The starting design was an antibody Fv of 223 residues, modelled with its heavy-chain loops against a helix and the neighbouring loops of a bacterial NUDIX domain-containing protein.

Target sequence: MVARLNRLRWRLSRPLTVGVRLILVKGHAVLLIKHSYGRHWYLPGGGVKKGETLEEAARREALEEVGAMLGPLRLFGVYSNFIEHKSDHVVVFACEEFTLTPTRTREIEAVRSFDLDHLPDDLSPGTRRRLQEYLAGGPPAAGNW

Starting design: VH: QVQLQESGPGLVAPSQSLSITCTVSGFSLKNSVINWVRQPPGKGLEWLGMIILDEKTYYNSALKSRLSISKDNSKSQVFLKMNSLHTDDTARYYCARQYRYKLEYWGQGTTLTVSS VL: DIVLTQSPASLSASVGETVTITCRASGNIDKRLAWYQQKQGKSPQLLVYSASNLADGVPSRFSGSGSGTQYSLKINSLQPEDFGSYYCQHVYSWPNTFGGGTKLEIK

The predicted pose of the binder on its target:
């Protein structure tokens, strides 16, 4: 009884999470991912683990999801996303120097480079906003995803 | 091939409104950053504003009460509108595509003359 | 708004000379500065971006430098095709203002 009520409260709790996303551009093309269970193209990235710096998380996610070994990272912006049951804060880094090695996970259906002049129609809205901001220049931002 | 081309009315009377169209090709306008820049005869370049999302625009501070930038992605067109024209608005008007920290591709420009 | 003060406003030089044009910003722009060349009756053309990166196809006799609030464009060994107007622009913050321009004329 008590244990079930605590689990219900935890499911209804509003967790605060931090994630990272990566704008990986080489030449005039951006590297995007599509998950096996998703419909949209996204920036590579994921959640930050306990004891992990934001940069460590970005480098780990890049390697895991797209096989990218990153050079210098640049802070692009920090974005808040309030969806249903959680408050999620996303730190976006940009990187223009990286090398790729072949990698595959069962959760990633595709990794592709897209010309920034011809982005796909099924790009997630948050990814589209970040890429348009990337093309516009300006200082690092703080805002909504 | 990336191309931008401006078209406008050429001659407009003072106090009237201006609408100039930038027609683009060779890239997706939906995902692009477009700037407007003008140049009065014999004078320098003046940044007017830019559009990145359908609703997100940035304007020259001195002119923003008179400026409006919009676009129609399906027609590959960007629009510059300016109200309450003065003779000082006589200039060549350019649209340009921005990539990060540079205006890499420019249209040929179209001349607007504001005269009675 | 960041104001760019470009100097000189005009400059006369001979073919083969080396010239320098300066652009001073009213606040730090962290090398977010571009240089454009404009020949009479033509659209501006990008020469330099990010203070010191040459655009594709720009001859190596052009070079940009600077940081913080002080920037310059240097043209070594002027050629006949280099005469025209030059503009700096910052792309650090909005509005993305231009400098007043420098007209480079043949002596």
């Amino acid at each position: 009884m008590v244990a079930r009520l605590n689990r219900l409260r935890w499911r209804l709790s509003r967790p605060l999470t931090v994630g990272v996303r990566l704008i990986l551009v080489k030449g005039h093309a951006v590297l995007l991912i599509k998950h096996s269970y998703g419909r949209h193209w996204y920036l590579p990235g994921g959640g930050v683990k306990k004891g992990e710096t934001l940069e460590e998380a970005a480098r780990r996610e890049a390697l895991e999801e797209v096989g990218a070994m990153l050079g210098p990272l640049r802070l692009f912006g920090v974005y808040s996303n309030f969806i249903e049951h959680k408050s999620d804060h996303v730190v976006v880094f940009a990187c223009e120097e990286f090398t790729l090695t072949p990698t595959r996970t069962r959760e990633i259906e595709a990794v592709r480079s897209f010309d920034l002049d011809h982005l796909p129609d099924d790009l997630s809205p948050g990814t589209r906003r970040r890429l348009q901001e990337y093309l516009a220049g300006g200082p690092p931002a703080a805002g909504n995803w | 091939q990336v191309q931008l081309q401006e078209s406008g009315p050429g001659l407009v009377a003072p106090s009237q409104s201006l609408s100039i169209t930038c027609t683009v090709s060779g890239f997706s306008l939906k995902n692009s950053v477009i700037n407007w820049v003008r140049q009065p005869p014999g004078k320098g370049l003046e940044w007017l504003g830019m559009i990145i999302l359908d609703e997100k625009t940035y304007y020259n501070s001195a002119l923003k009460s008179r400026l409006s930038i919009s676009k129609d992605n399906s027609k590959s067109q960007v629009f510059l509108k300016m109200n309450s024209l003065h003779t000082d608005d006589t200039a060549r008007y350019y649209c340009a595509r921005q990539y990060r920290y540079k205006l890499e591709y420019w249209g040929q420009g179209t001349t607007l003359t504001v005269s009675s | 708004d960041i104001v760019l003060t470009q100097s000189p406003a005009s400059l006369s030089a001979s073919v083969g000379e080396t010239v320098t044009i300066t652009c001073r910003a009213s606040g730090n722009i962290d090398k977010r500065l571009a240089w454009y060349q404009q020949k009479q009756g033509k659209s501006p053309q990008l020469l330099v971006y990010s203070a010191s990166n040459l655009a594709d196809g720009v001859p190596s006799r052009f070079s940009g430098s600077g940081s913080g609030t002080q920037y310059s464009l240097k043209i070594n060994s002027l050629q006949p095709e280099d005469f025209g107007s030059y503009y700096c622009q910052h792309v650090y913050s909005w509005p993305n203002t231009f400098g007043g321009g420098t007209k480079l004329e043949i002596k």

All structures and mutation effects were computed, not measured. Binder residues are marked HC (heavy chain) or LC (light chain) and numbered sequentially along each chain; unmarked residues belong to the target.

In CDR-H1, HC Lys30 and HC Asn31 met the target's Arg128, while HC Val33 rested on Leu135 and Ala136 at the helix's end. In CDR-H2, HC Leu53 lay against Arg129 and Gln132. CDR-H3 supplied salt bridges from HC Arg97 to Asp117 and from HC Arg100 to Glu96. Each round mutated the running best, initially this design.

Round 1 introduced HC Ser28Pro/Lys30Leu, and predicted affinity went up. HC position 28 only grazed Asp117 before and after. HC Leu30 kept the backbone hydrogen bond to Gln132 without holding a positive charge beside Arg128. Relief of repulsion is plausible, but neither mutation was tested alone. Both were carried forward.

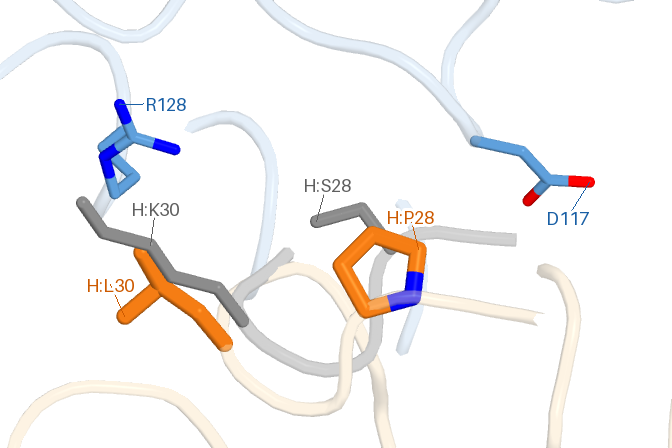
HC Ser28Pro/Lys30Leu beside Asp117 and Arg128, with old side chains gray, new ones orange and target residues blue. These views use one predicted model apiece and draw its polar contacts as dashes; some don't hold up in repeat predictions, and the text doesn't count them.

In round 2, the predicted binding outcome for HC Ile52Phe was a large loss against the running best. The isoleucine had nestled against Gln132, Glu133 and Ala136, and the mutant could not be placed reliably. The ring probably did not fit that patch of helix.

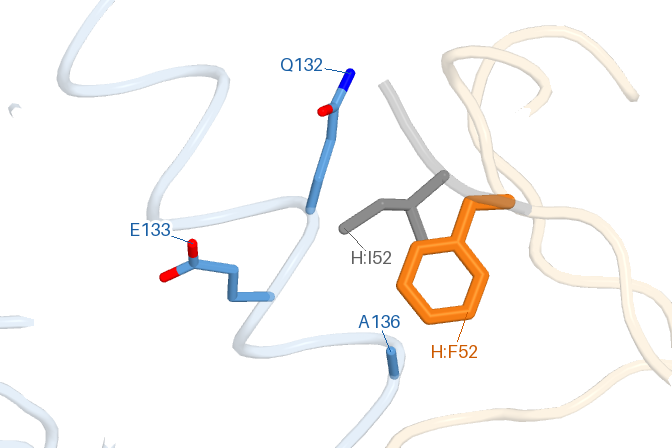
HC Ile52Phe with target Gln132, Glu133 and Ala136.

Round 3's variant, HC Lys56Leu/LC Val91Arg, was predicted to associate far less readily than the running best. The salt bridge from HC Lys56 to Glu133 vanished, while LC position 91 still only brushed Gly138. The lost charge pair is a likely cause, though the added arginine may also have hurt.

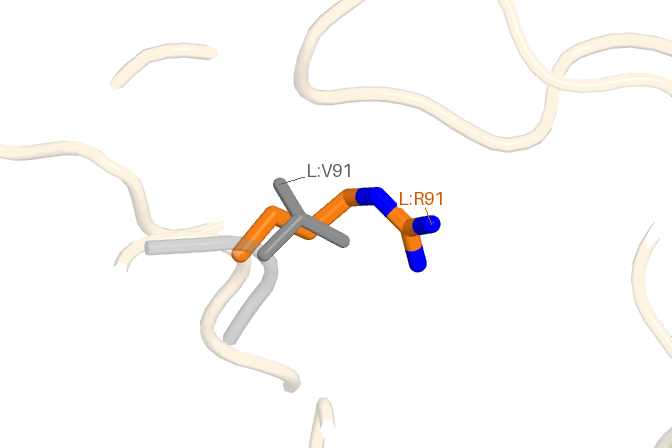
LC Val91Arg, with no target residue near enough to draw.

HC Arg97Phe, in round 4, sent predicted affinity sharply down. Phenylalanine could not replace the salt bridge to Asp117, and no dependable binding arrangement emerged, suggesting that this acidic loop residue needed a positive partner.

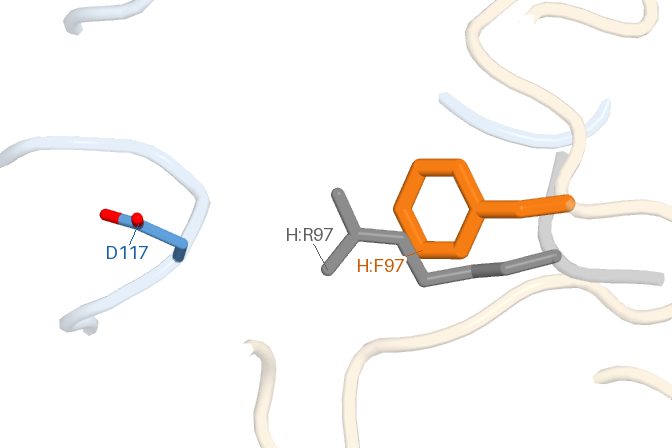
HC Arg97Phe with target Asp117.

For HC Glu104Asp in round 5, the computed outcome was a wash. Neither acid made lasting contact with the target, so shortening it presumably mattered little. The glutamate stayed.

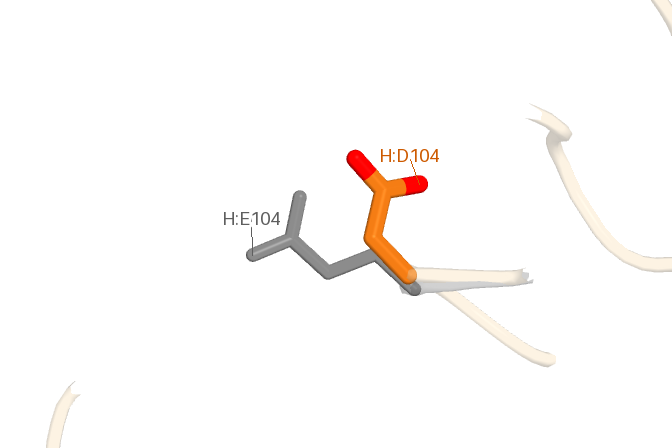
HC Glu104Asp, with no target residue near enough to draw.

The HC Val33Ser variant of round 6 was expected to bind far less readily than the running best. Valine had covered Leu135 and Ala136; with serine, the binder's placement became uncertain. A small polar group probably made a poor partner for that nonpolar surface.

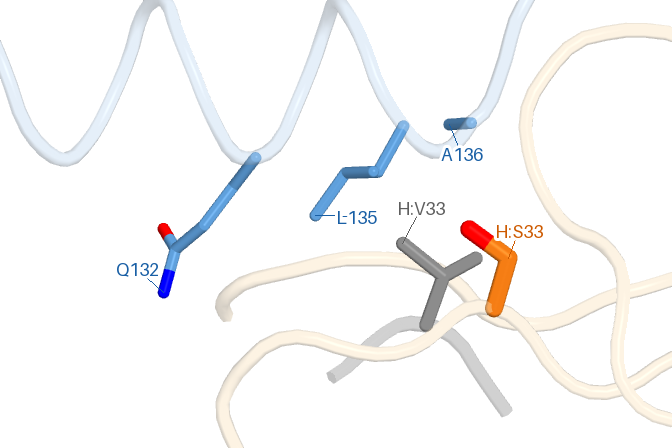
HC Val33Ser with target Gln132, Leu135 and Ala136.

Round 7 tried HC Asp54Tyr, and predicted affinity stayed flat. Although this position lay in CDR-H2, neither residue engaged the target consistently. The larger side chain added no lasting contact and was not kept.

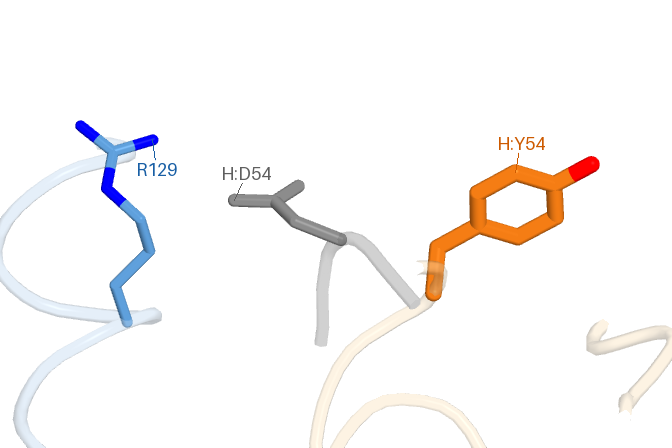
HC Asp54Tyr with target Arg129.

In round 8, the modelled outcome for HC Ile52Val was a loss. One carbon shorter, valine gave up Gln132 and Glu133 and scarcely reached Ala136. HC Leu30 also lost its backbone hydrogen bond to Gln132, and HC Met50 its contact with Ala136. A small trim apparently loosened the neighbours too.

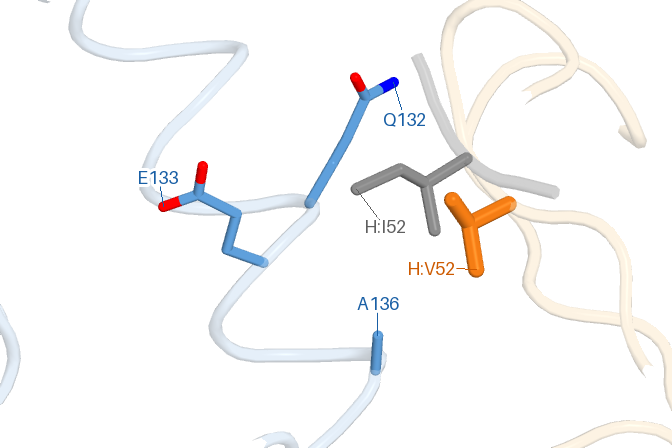
HC Ile52Val with target Gln132, Glu133 and Ala136.

With HC Asn31Leu, round 9's variant was predicted to associate about as readily as the running best. Leucine kept the contact with Leu119 and traded a hydrogen bond to Arg128 for packing against Arg128 and Gln132, while HC Met50 lost contact with Ala136. The gains and losses seemed to cancel, and asparagine stayed.

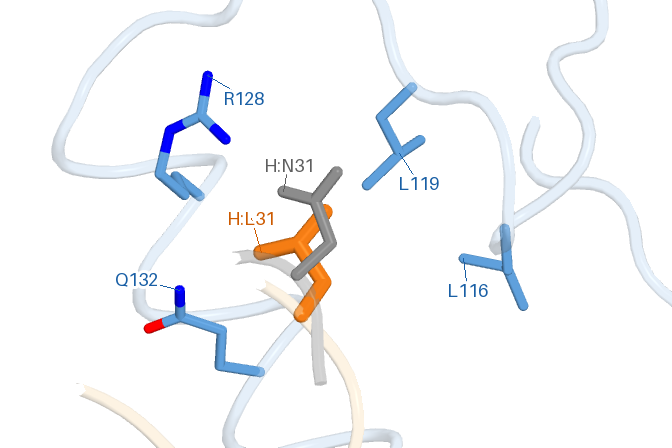
HC Asn31Leu with target Leu119, Arg128 and Gln132.

Round 10 brought HC Arg100Tyr/LC Ser93Thr, and computed affinity fell steeply. Despite lying near the positive Arg74, HC Arg100 had formed a salt bridge with Glu96, a hydrogen bond to Tyr134 and a backbone hydrogen bond with Leu135. LC Ser93 had merely skimmed Pro139. The double mutant had no trustworthy placement. Losing the arginine is the likelier cause, but the two effects were not separated.

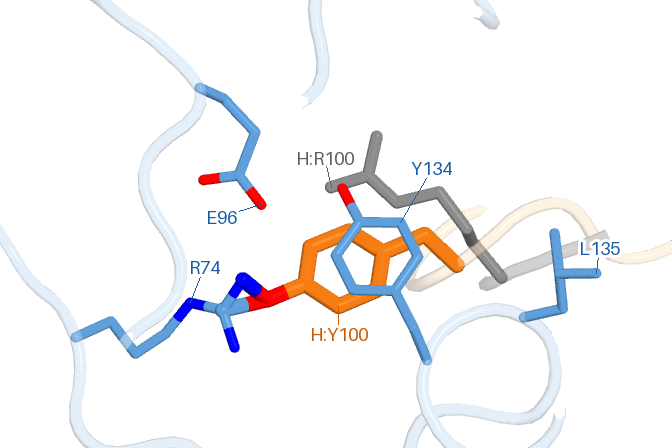
HC Arg100Tyr with target Arg74, Glu96, Tyr134 and Leu135.

The predicted result of HC Tyr99Gly, in round 11, was a loss. The ring had spanned His28, Leu116 and Leu135, whereas glycine hardly met Leu135. HC Gln98 gained a hydrogen bond to that leucine's backbone, but HC Arg100 lost its own, and packing disappeared between HC Val33 and Leu135 and between HC Tyr101 and Gly137. Glycine may have both left a gap and made the loop more flexible.

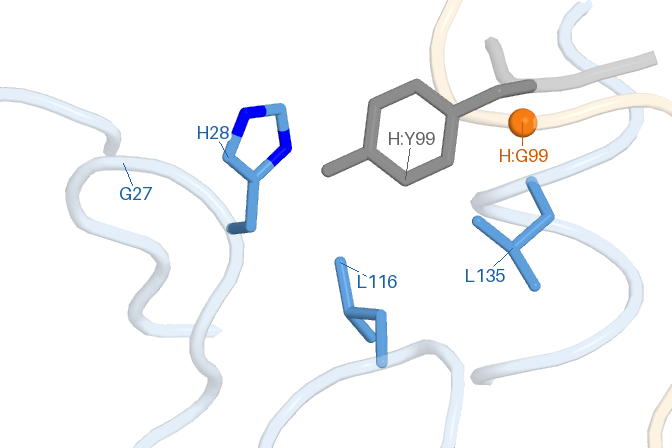
HC Tyr99Gly with target His28, Leu116 and Leu135.

Round 12's HC Ile52Ser variant was modelled as binding far less readily than the running best. Its position on the target was unresolved, probably because serine lacked the nonpolar bulk that isoleucine had set against Gln132, Glu133 and Ala136.

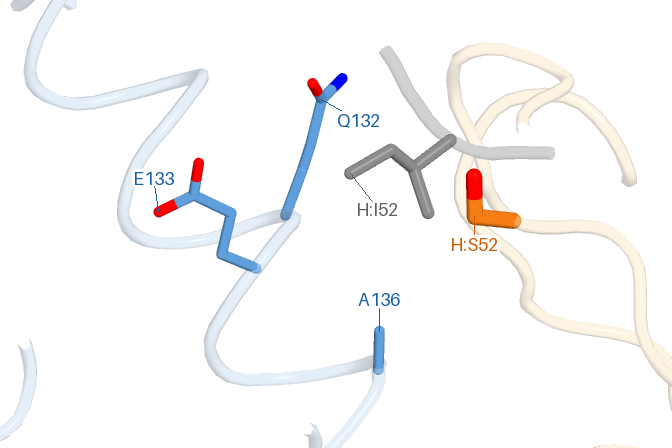
HC Ile52Ser with target Gln132, Glu133 and Ala136.

In round 13, HC Asn31Asp raised predicted affinity. The contact with Leu119 remained, and the hydrogen bond to Arg128 became a salt bridge. Aspartate has nearly the shape of asparagine, so it probably added attraction without disturbing the fit. It joined the running best.

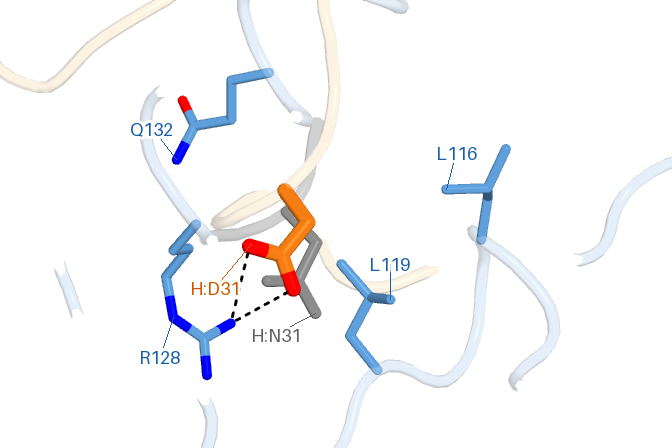
HC Asn31Asp with target Leu119, Arg128 and Gln132.

For round 14's HC Leu53Asn, the computed binding outcome was a gain. Packing against Arg129 and Gln132 gave way to a hydrogen bond to Gln132. HC Asp31 added its own hydrogen bond to Gln132 and settled against Arg128, and HC Lys56 added packing with Glu133, although HC Arg100 lost its packing with Glu96. This polar stretch of helix seemed to prefer a polar partner, and the mutation was kept.

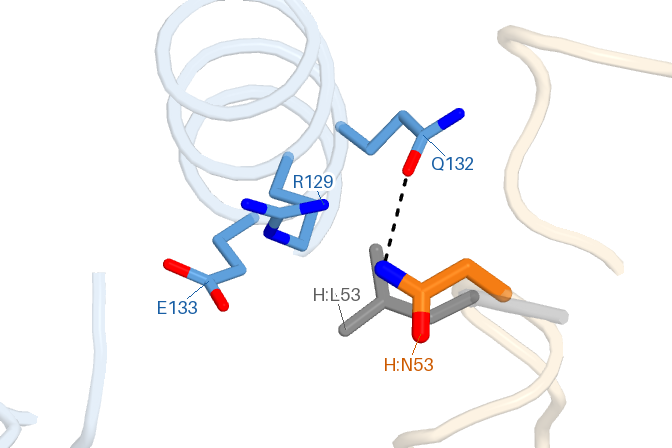
HC Leu53Asn with target Arg129, Gln132 and Glu133.

The HC Ile52Leu variant in round 15 was predicted to associate far less readily than the running best. No reliable arrangement replaced isoleucine's fit against Gln132, Glu133 and Ala136. The two residues have the same size but branch differently, which suggests that shape mattered here as well as hydrophobicity.

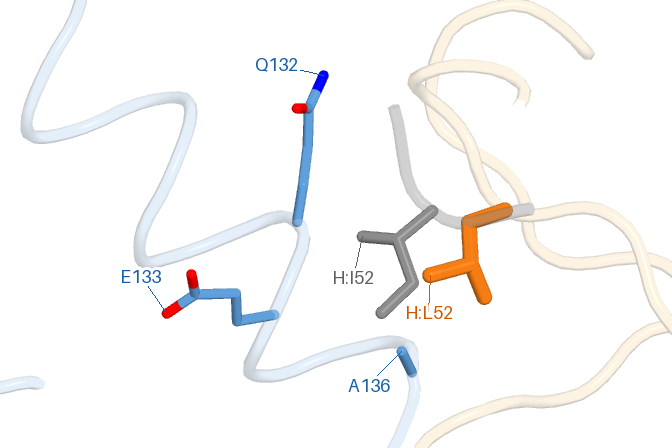
HC Ile52Leu with target Gln132, Glu133 and Ala136.

Round 16 tested HC Val33Leu, and expected affinity went down. Leucine still covered Leu135 and Ala136, HC Asn53 gained a hydrogen bond to Glu133, and HC Glu55 gained a salt bridge and packing with Arg129. However, HC Pro28, HC Asp31 and HC Gln98 lost packing with Asp117, Arg128 and Ala136, respectively. The extra bulk may have shifted the binder at a cost the new contacts did not repay.

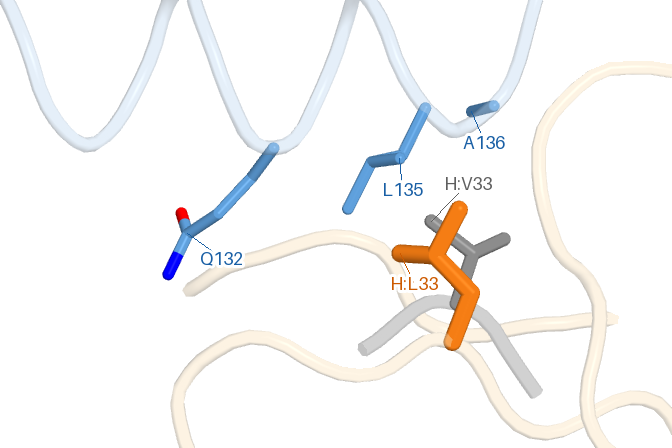
HC Val33Leu with target Gln132, Leu135 and Ala136.

In round 17, the predicted outcome for HC Tyr101Phe was a wash. Either ring lay against Gly137, so the hydroxyl appeared dispensable. The running best kept its tyrosine.

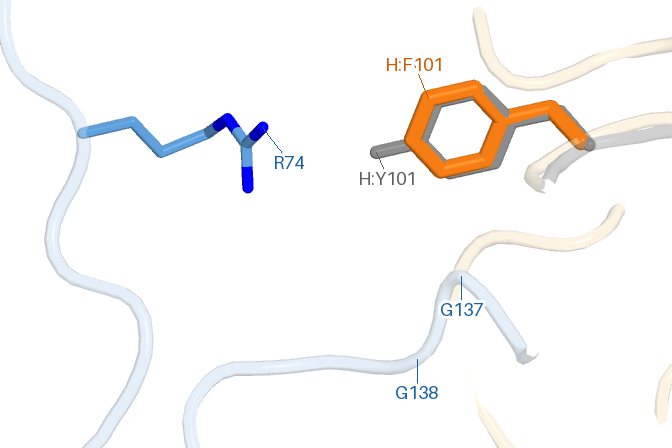
HC Tyr101Phe with target Arg74, Gly137 and Gly138.

The best design overall came from round 14 and carried HC Ser28Pro/Lys30Leu/Asn31Asp/Leu53Asn. It was predicted to bind far better than the start, with a confidently modelled interface.

Final design: VH: QVQLQESGPGLVAPSQSLSITCTVSGFPLLDSVINWVRQPPGKGLEWLGMIINDEKTYYNSALKSRLSISKDNSKSQVFLKMNSLHTDDTARYYCARQYRYKLEYWGQGTTLTVSS VL: DIVLTQSPASLSASVGETVTITCRASGNIDKRLAWYQQKQGKSPQLLVYSASNLADGVPSRFSGSGSGTQYSLKINSLQPEDFGSYYCQHVYSWPNTFGGGTKLEIK

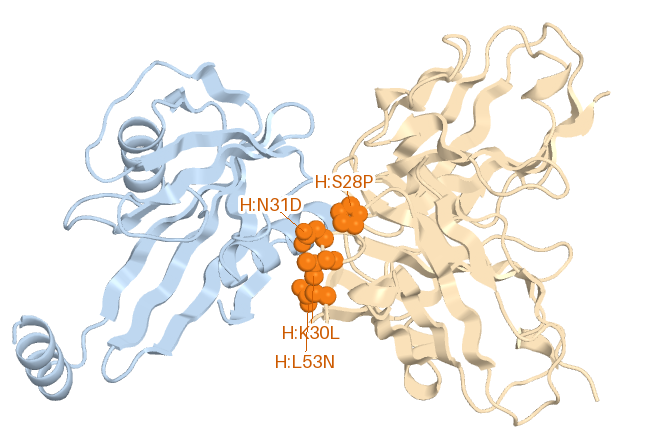
The whole final complex, with the target pale blue, the binder pale orange and side chains that differ from the start as orange spheres.

Against this target, the predictions favored complementary charges and hydrogen bonds along the helix: an acid at HC 31 for Arg128, a neutral residue at HC 30 (tested only with HC Pro28), an amide at HC 53 for Gln132, and probably a lysine at HC 56 for Glu133. They also favored closely fitted, beta-branched nonpolar residues around Ala136, namely HC Val33 and HC Ile52, where every replacement tried fared worse. In CDR-H3, they favored HC Arg97 for Asp117, the HC Tyr99 ring across His28, Leu116 and Leu135, and probably HC Arg100 for Glu96, while either aromatic residue tried at HC 101 served.

The changes to avoid were those that broke these salt bridges, removed the HC Tyr99 ring, or resized or reshaped the fitted nonpolar residues. Mutations at HC 54 and HC 104, which made no lasting contact, brought no predicted benefit.